# A minibinder against a DUF1902 domain

A tryptophan in a loop, followed by a glycine and flanked by aspartates, marks the binding site on this DUF1902 domain-containing protein from Pseudonocardiaceae. The binder is a 78-residue helical protein. Every structure and every change in binding described here is computed, not measured.

Target sequence: MNSTIAIMLQFDWGTGPFWVSVDGEIPYDCCPDEINEVVPLSDELIDAVAEWDERMQRTYNDDVPQDSGIQDPEEEARWKDEGRELARRLKAEVGADVRVEYAPLGGAVEIIEG

Starting binder: RFNWYAIRLRIALRKIRKKVRGSAELLEIAIDIFSSEKNDLINSLDYYEDEEKEYVKEMIEVYEQQIKKLERIKKRLQ

In silico complex, binder last:
Amino acid sequence: MNSTIAIMLQFDWGTGPFWVSVDGEIPYDCCPDEINEVVPLSDELIDAVAEWDERMQRTYNDDVPQDSGIQDPEEEARWKDEGRELARRLKAEVGADVRVEYAPLGGAVEIIEG
Amino acid sequence: RFNWYAIRLRIALRKIRKKVRGSAELLEIAIDIFSSEKNDLINSLDYYEDEEKEYVKEMIEVYEQQIKKLERIKKRLQ
């Protein structure tokens, strides 16, 4: 019996960037080193998503957490656009049978069709 | 709007999970410790003021999610 898989690319502090739902169940996050256990992705895409995620994750300010994040609004916007492009690459690799979404930080969820 | 207590916890537990993921023995130890710490929070929940309860509930959820992740990794090693 084939599983129904949905993947959302979403940044959140301290989570993996791949949010996986199997058979309509509540999504769980997967780190880049875990995602191939769910769907086969190229190393190039996994590394690109990992770098994208880490660029924001490393802005976490343990001393003053409220200061966390990319401070330049234009740089943050470019980072969000890069995430959307990575989600398109993800859709291209997983094909029509896996639903792919992108959740830009602070914005509404987007369905990625290709 | 961010619950930075829960975020700090999640980051710390994720680091531990990454260190133990290759050993079934260490995974079992981590599951036991995380479960014990989660239960301590659950048992103390009524002593917190209402505003603090919401932060603590989110921390409990962090433990629950990390325990689930450890269980999945442990199952795959079997």
């Amino acid at each position: 019996m084939n599983s129904t898989i949905a993947i959302m690319l979403q940044f959140d502090w301290g989570t993996g960037p791949f949010w996986v739902s199997v058979d309509g169940e509540i999504p769980y996050d997967c780190c880049p080193d875990e995602i191939n256990e769910v769907v086969p992705l190229s190393d190039e895409l996994i590394d690109a998503v990992a770098e994208w995620d880490e660029r924001m994750q490393r802005t976490y300010n343990d001393d003053v957490p409220q200061d966390s994040g990319i401070q330049d609004p234009e740089e943050e916007a470019r980072w969000k656009d890069e995430g959307r492009e990575l989600a398109r690459r993800l859709k291209a690799e997983v094909g029509a049978d896996v639903r792919v979404e992108y959740a830009p930080l602070g914005g509404a969820v987007e369905i990625i069709e290709g | 709007r961010f619950n930075w207590y829960a975020i700090r916890l999640r980051i710390a537990l994720r680091k531990i999970r990454k260190k133990v993921r290759g050993s079934a023995e260490l995974l079992e130890i981590a599951i036991d410790i995380f479960s014990s710490e989660k239960n301590d929070l659950i048992n103390s929940l009524d002593y917190y003021e209402d505003e603090e309860k919401e932060y603590v509930k989110e921390m409990i959820e962090v433990y629950e999610q990390q325990i689930k992740k450890l269980e999945r990794i442990k199952k795959r090693l079997q």

The binder's helix 1 runs past the target's Trp13, Tyr60 and Glu34, while helix 3 meets the target's Tyr28, Asp29 and Glu37. Edits always refer to the binder. Each variant is made from the parent, the best design so far, and compared with it.

## Helix 1 near the tryptophan loop

Is there any binding benefit from p.Ile7Leu?

Prediction: None; it is a liability. Ile7 packs against the target's Trp13, but with leucine the binder has no reliable placement. The two are equally large and nonpolar, so shape probably matters, perhaps isoleucine's branch next to the backbone.

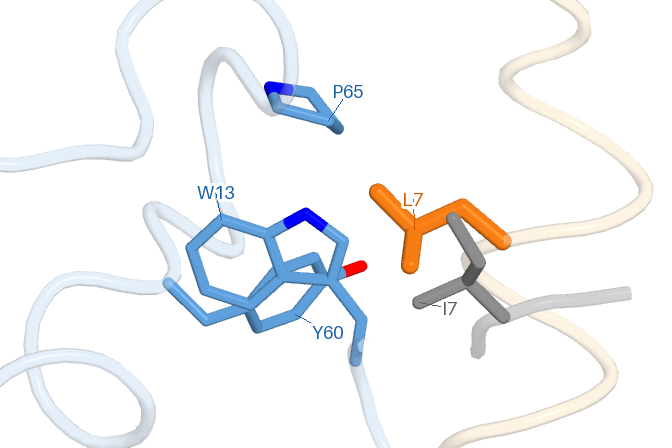
The p.Ile7Leu edit, with the old side chain in gray, the new one in orange and the target's Trp13, Tyr60 and Pro65 in blue. Here and below, any dashes link polar atoms that lie close in one sampled model; the description keeps to bonds found in a majority of the models.

Would dropping p.Ile7Val/p.Ile73Glu from the panel mean missing a better binder?

Prediction: No, it binds about the same. Valine shares isoleucine's branching, still rests on the target's Trp13 and also touches Tyr60. Position 73, in helix 3, makes no lasting contact before or after. The parent stays.

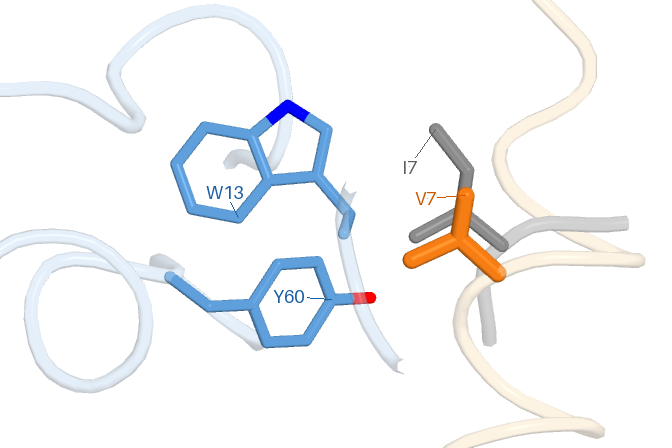
The p.Ile7Val edit beside the target's Trp13 and Tyr60.

Would you expect p.Arg8Leu/p.Ile73Met to loosen the binder's hold?

Prediction: Yes, it loosens, and the model finds no dependable binding arrangement. Arg8 forms a salt bridge with the target's Asp62, hydrogen-bonds to its backbone and lies against Pro65. Leucine can make neither polar bond, a plausible cause, though Met73 may contribute.

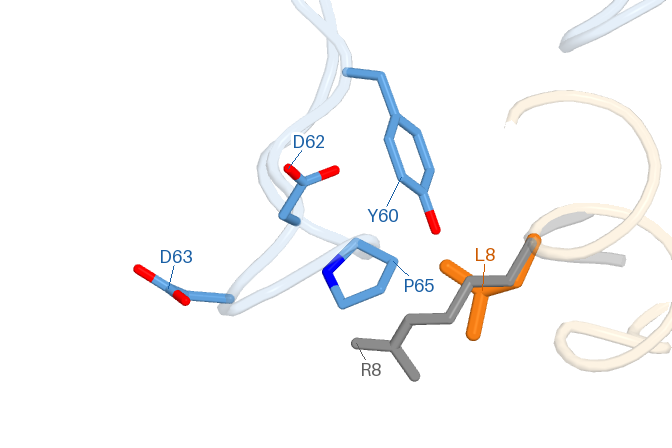
The p.Arg8Leu edit near the target's Tyr60, Asp62 and Pro65.

## Further along helix 1

Would ordering p.Arg17Tyr give a better binder than the parent?

Prediction: Yes, a better binder. Arg17 forms a salt bridge with the target's Glu34; tyrosine both hydrogen-bonds to that glutamate and packs against it. The added packing may outweigh the lost charge, even though the binder's Phe2 and Trp4 lose touch with the target's Trp13. This variant becomes the parent.

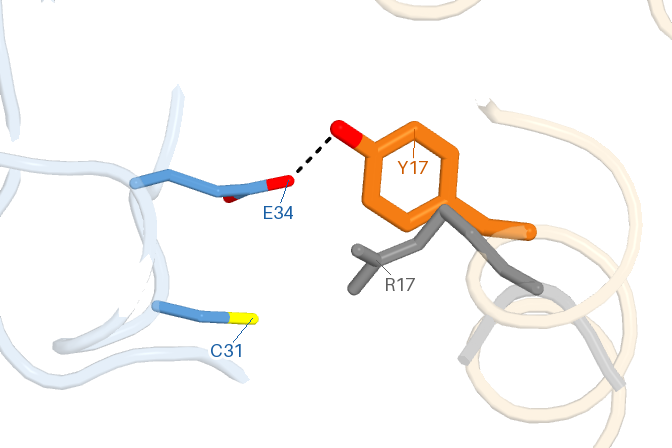
The p.Arg17Tyr edit with the target's Cys31 and Glu34.

What happens to binding with p.Arg8Leu/p.Arg14Gln?

Prediction: Binding decreases. Leu8 gives up the bonds to the target's Asp62 and only grazes Tyr60. Gln14 still touches the target's Gly14 but loses arginine's packing and backbone hydrogen bond at Thr15. Both variants containing Leu8 fare worse, although neither isolates it.

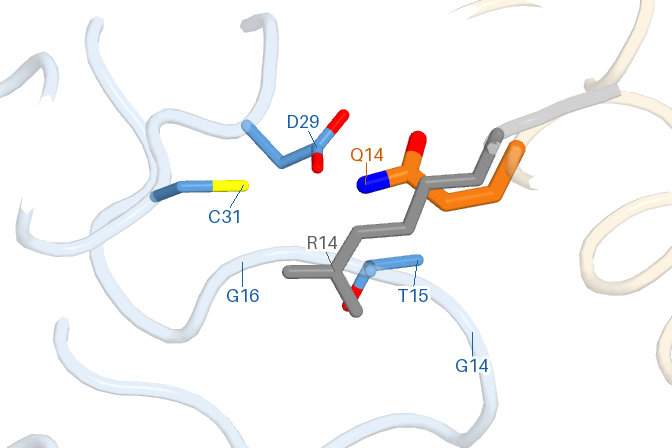
The p.Arg14Gln edit near the target's Gly14, Thr15 and Cys31.

Does p.Arg14Phe offer any binding benefit?

Prediction: Yes, a large one. Phenylalanine forgoes the hydrogen bond to the target's Thr15 backbone, but covers Gly14 and Thr15 and reaches Cys31. The binder's Ile11 also gains contact with the target's Trp13. Glycine leaves the backbone exposed, which likely suits a flat ring. This is the new parent.

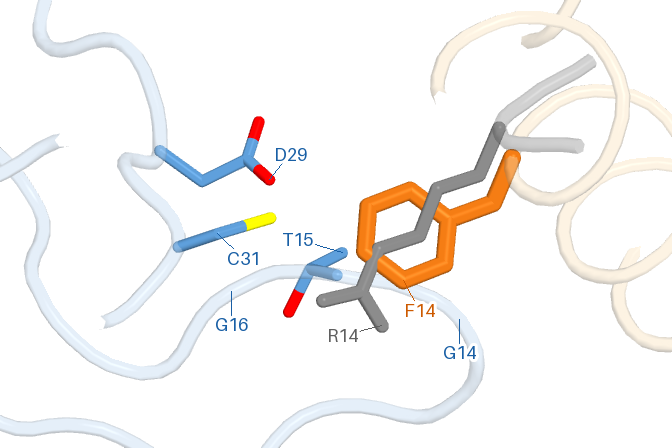
The p.Arg14Phe edit with the target's Gly14, Thr15 and Cys31.

If p.Arg21Gln is left off the panel, is a better binder missed?

Prediction: No, drop it; binding declines. Arg21 forms salt bridges with the target's Asp33 and Glu34, whereas glutamine manages only a hydrogen bond to Asp33. The binder's Tyr17 also stops packing against Glu34. This acidic pair seems to need a positive partner.

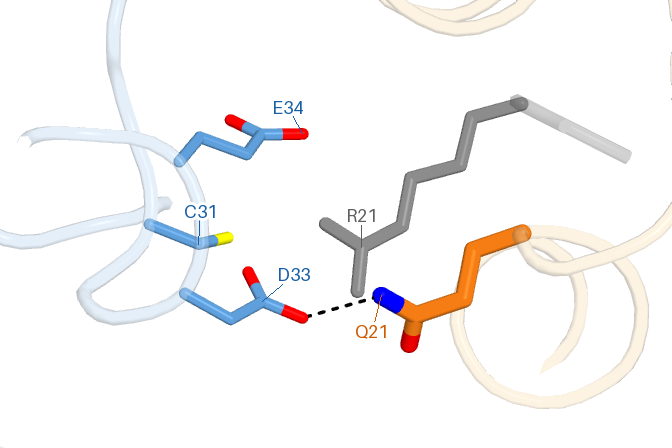
The p.Arg21Gln edit facing the target's Asp33 and Glu34.

## Helices 2 and 3

Should p.Ile33Thr loosen the binder's grip?

Prediction: No, the hold is essentially unchanged. This position lies in helix 2, and neither side chain steadily touches the target, which probably explains the indifference. Ile33 stays.

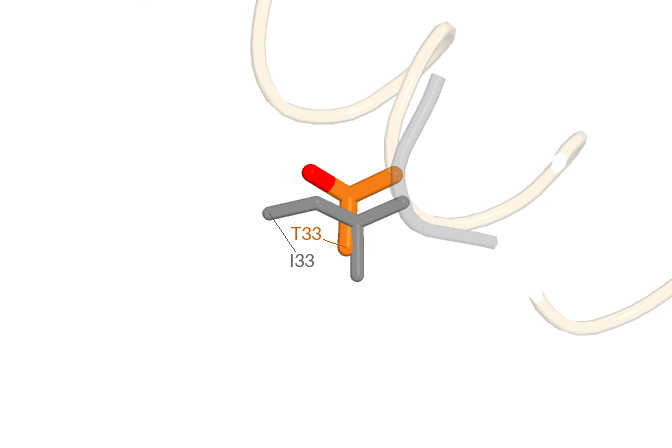
The p.Ile33Thr edit, with no target residue close enough to draw.

Would ordering p.Lys69Asp improve on the parent?

Prediction: No, it gives a far worse binder, with no convincing placement on the target. Lys69, in helix 3, packs against the target's Asp29 and forms a salt bridge with it. Aspartate would put like charges together, so repulsion is the likely cause.

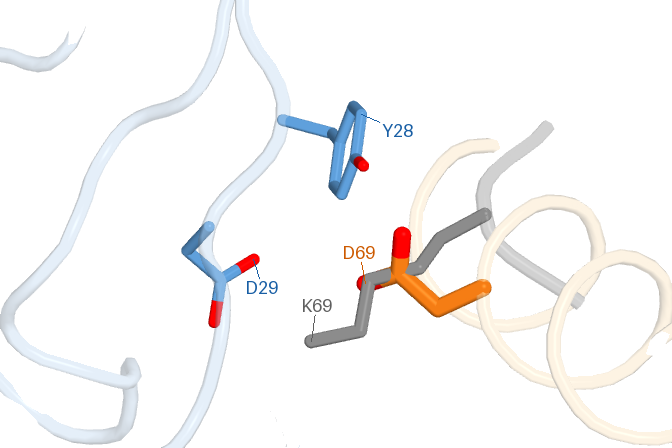
The p.Lys69Asp edit near the target's Tyr28 and Asp29.

Suppose we introduce p.Ile73Lys. What happens to binding?

Prediction: Binding increases. Isoleucine makes no steady contact, but lysine forms salt bridges with the target's Glu34 and Glu37. Its length and charge apparently put an idle position to use. Lys73 is carried forward.

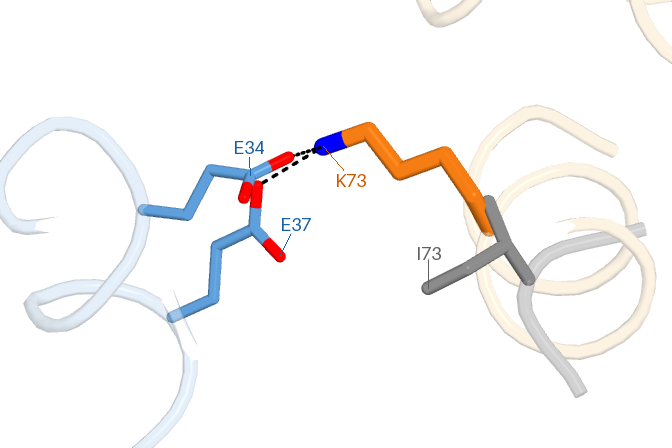
The p.Ile73Lys edit with the target's Glu34 and Glu37.

## Around the target's Asp12, Tyr28 and Asp29

Is anything gained from p.Arg10Lys/p.Arg76Lys?

Prediction: No benefit, no harm. Lys10, in helix 1, keeps the salt bridge to the target's Asp12 but loses the hydrogen bond to Trp13's backbone and the contact with Gly14. Lys76, in helix 3, keeps its bridge to the target's Glu37 without arginine's packing. Those extra contacts appear dispensable, but the parent keeps both arginines.

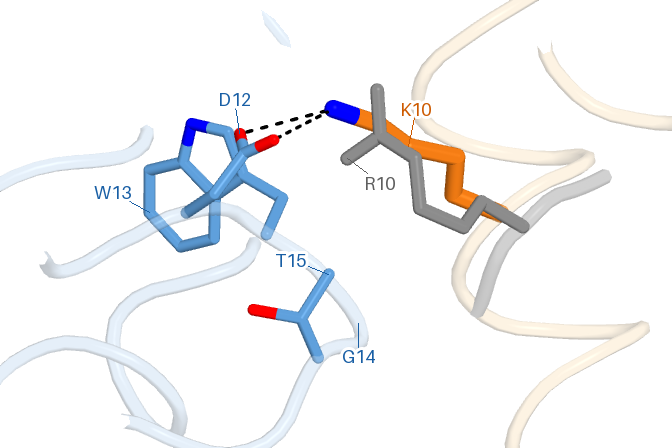
The p.Arg10Lys edit beside the target's Asp12, Trp13 and Gly14.

Would skipping p.Phe2Ile/p.Lys69Asn mean missing a better binder?

Prediction: Yes, keep it; it binds better. Position 2, in the opening loop, has no steady contact either way. Asn69 replaces the salt bridge to the target's Asp29 with a hydrogen bond, so a positive charge seems unnecessary there. The contacts do not explain the gain, and neither edit can claim it alone. Both enter the parent.

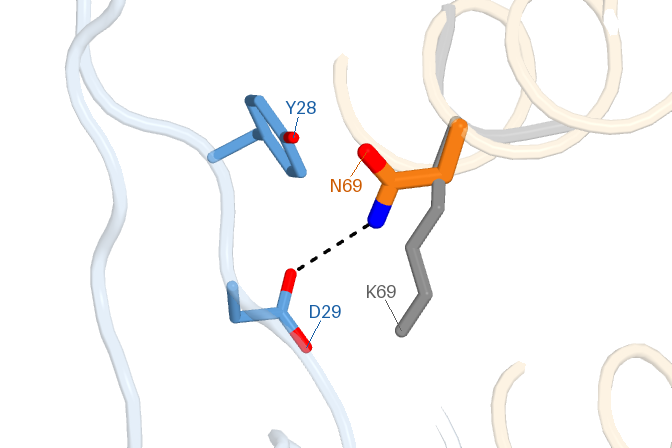
The p.Lys69Asn edit with the target's Tyr28 and Asp29.

Would you expect p.Arg72Gln to weaken the hold?

Prediction: Yes, it weakens. Both side chains, in helix 3, lie against the target's Tyr28. Nearby polar bonds appear, while the binder's Ile11 loses the target's Trp13. The contacts give no clear explanation, though arginine's flat, charged tip may suit the aromatic ring better.

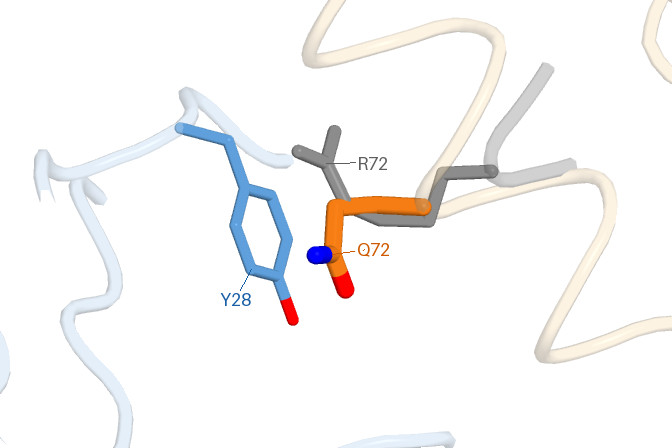
The p.Arg72Gln edit against the target's Tyr28.

Is p.Phe14Tyr/p.Arg72Gly worth ordering as a better binder?

Prediction: No, it is a worse one. Tyr14 keeps the ring's contacts and adds a hydrogen bond to the backbone of the target's Gly16. Gly72 abandons the target's Tyr28, and the binder's Arg76 loses its hydrogen bond to that residue. Glycine also tends to destabilize helices, making it the likelier culprit, but Tyr14 is not tested alone.

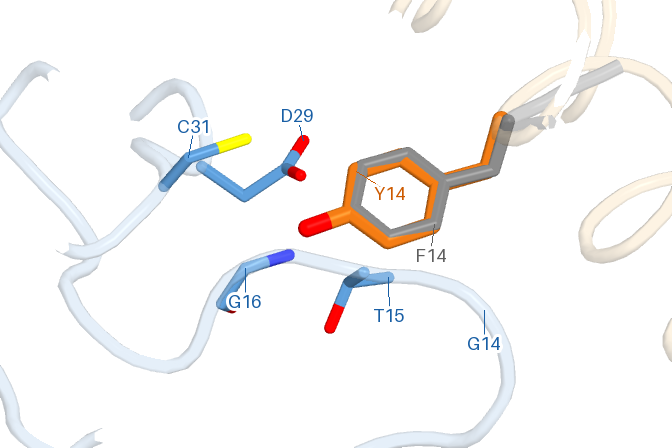
The p.Phe14Tyr edit near the target's Gly14, Thr15, Gly16 and Cys31.

## Beside the target's Trp13, Glu37 and Glu34

How does binding respond to p.Ile7Arg?

Prediction: Binding decreases. Arginine trades packing on the target's Trp13 for a salt bridge with Asp12, which the binder's Arg10 already engages. Together with the leucine and valine variants, this suggests that position 7 needs a compact, nonpolar side chain branched near the backbone.

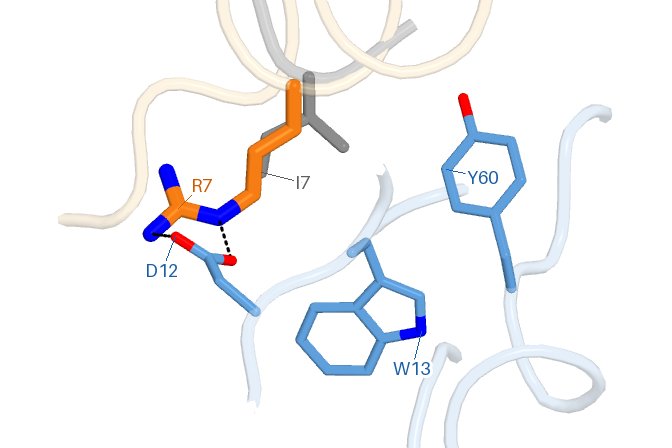
The p.Ile7Arg edit with the target's Asp12, Trp13 and Tyr60.

Is there a binding benefit from p.Arg76Leu?

Prediction: No benefit, and no harm. Arg76 hydrogen-bonds to the target's Tyr28 and forms a salt bridge with Glu37; leucine merely brushes Glu37. These bonds may add little at the end of the helix, particularly with the binder's Lys73 also serving Glu37. Arg76 stays.

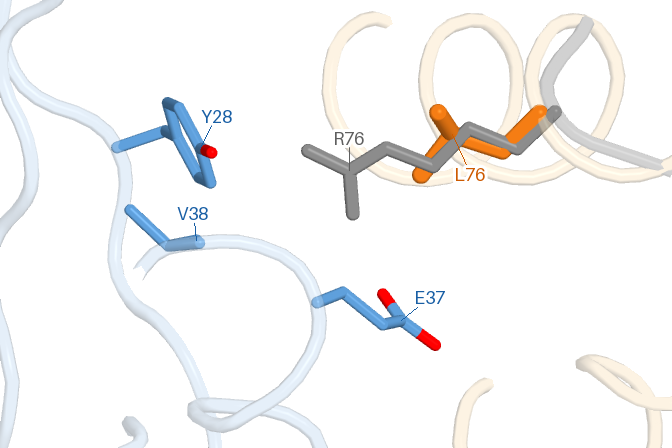
The p.Arg76Leu edit near the target's Tyr28, Glu37 and Val38.

Would dropping p.Tyr17Lys cost us a better binder?

Prediction: No, drop it; binding declines sharply. Lysine loses tyrosine's hydrogen bond and packing at the target's Glu34 and pairs with Asp29 instead. Since arginine also trails tyrosine here, the ring with its hydroxyl seems to matter more than charge.

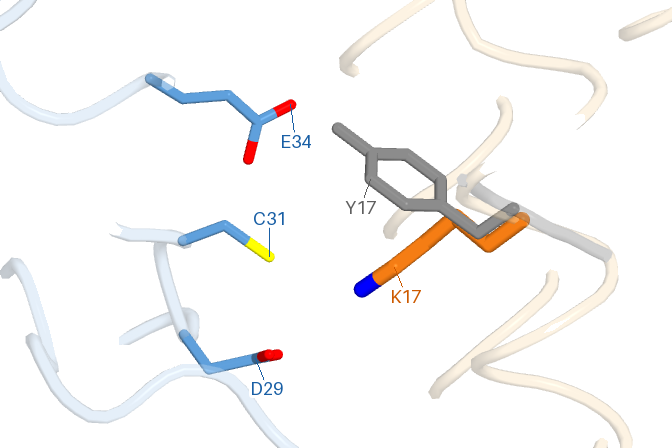
The p.Tyr17Lys edit among the target's Asp29, Cys31 and Glu34.

## The whole interface

The best design carries p.Phe2Ile/p.Arg14Phe/p.Arg17Tyr/p.Lys69Asn/p.Ile73Lys. It is predicted to bind far better than the starting binder, and its interface is modelled with confidence.

Final binder: RINWYAIRLRIALFKIYKKVRGSAELLEIAIDIFSSEKNDLINSLDYYEDEEKEYVKEMIEVYEQQIKNLERKKKRLQ

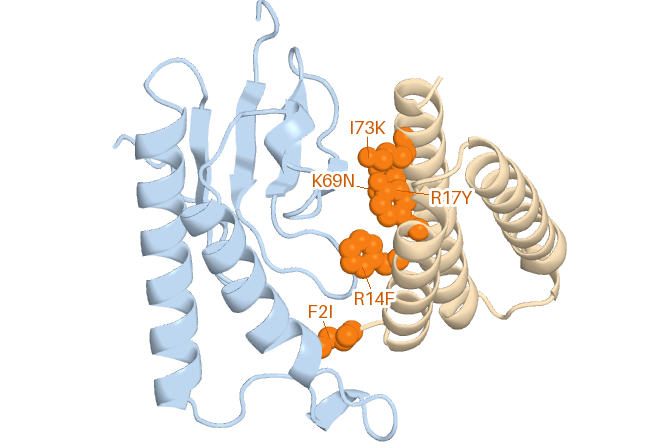
The final complex, with the target in pale blue, the binder in pale orange and side chains that differ from the start as orange spheres.

In helix 1, the predictions favor Phe14 over the target's Gly14, Thr15 and Cys31, and Tyr17 against its Glu34. They favor isoleucine, or perhaps valine, at binder position 7 against the target's Trp13. The binder's Trp4 and Ile11, never edited, complete the packing around the target's Tyr60.

Positive charge is favored at particular places: the binder's Arg21 and Lys73 at the target's Asp33, Glu34 and Glu37, Arg72 on its Tyr28, and probably Arg8 at its Asp62. Neutral asparagine suffices at binder position 69, position 10 appears to accept lysine, and positions 33 and 76 tolerate the edits tried.

The predictions argue against aspartate at binder position 69, leucine or arginine at 7, and glutamine at 21 or 72. Above all, they discourage adding positive charge everywhere on the grounds that the target is acidic: at binder positions 14 and 17, aromatic rings are expected to bind better.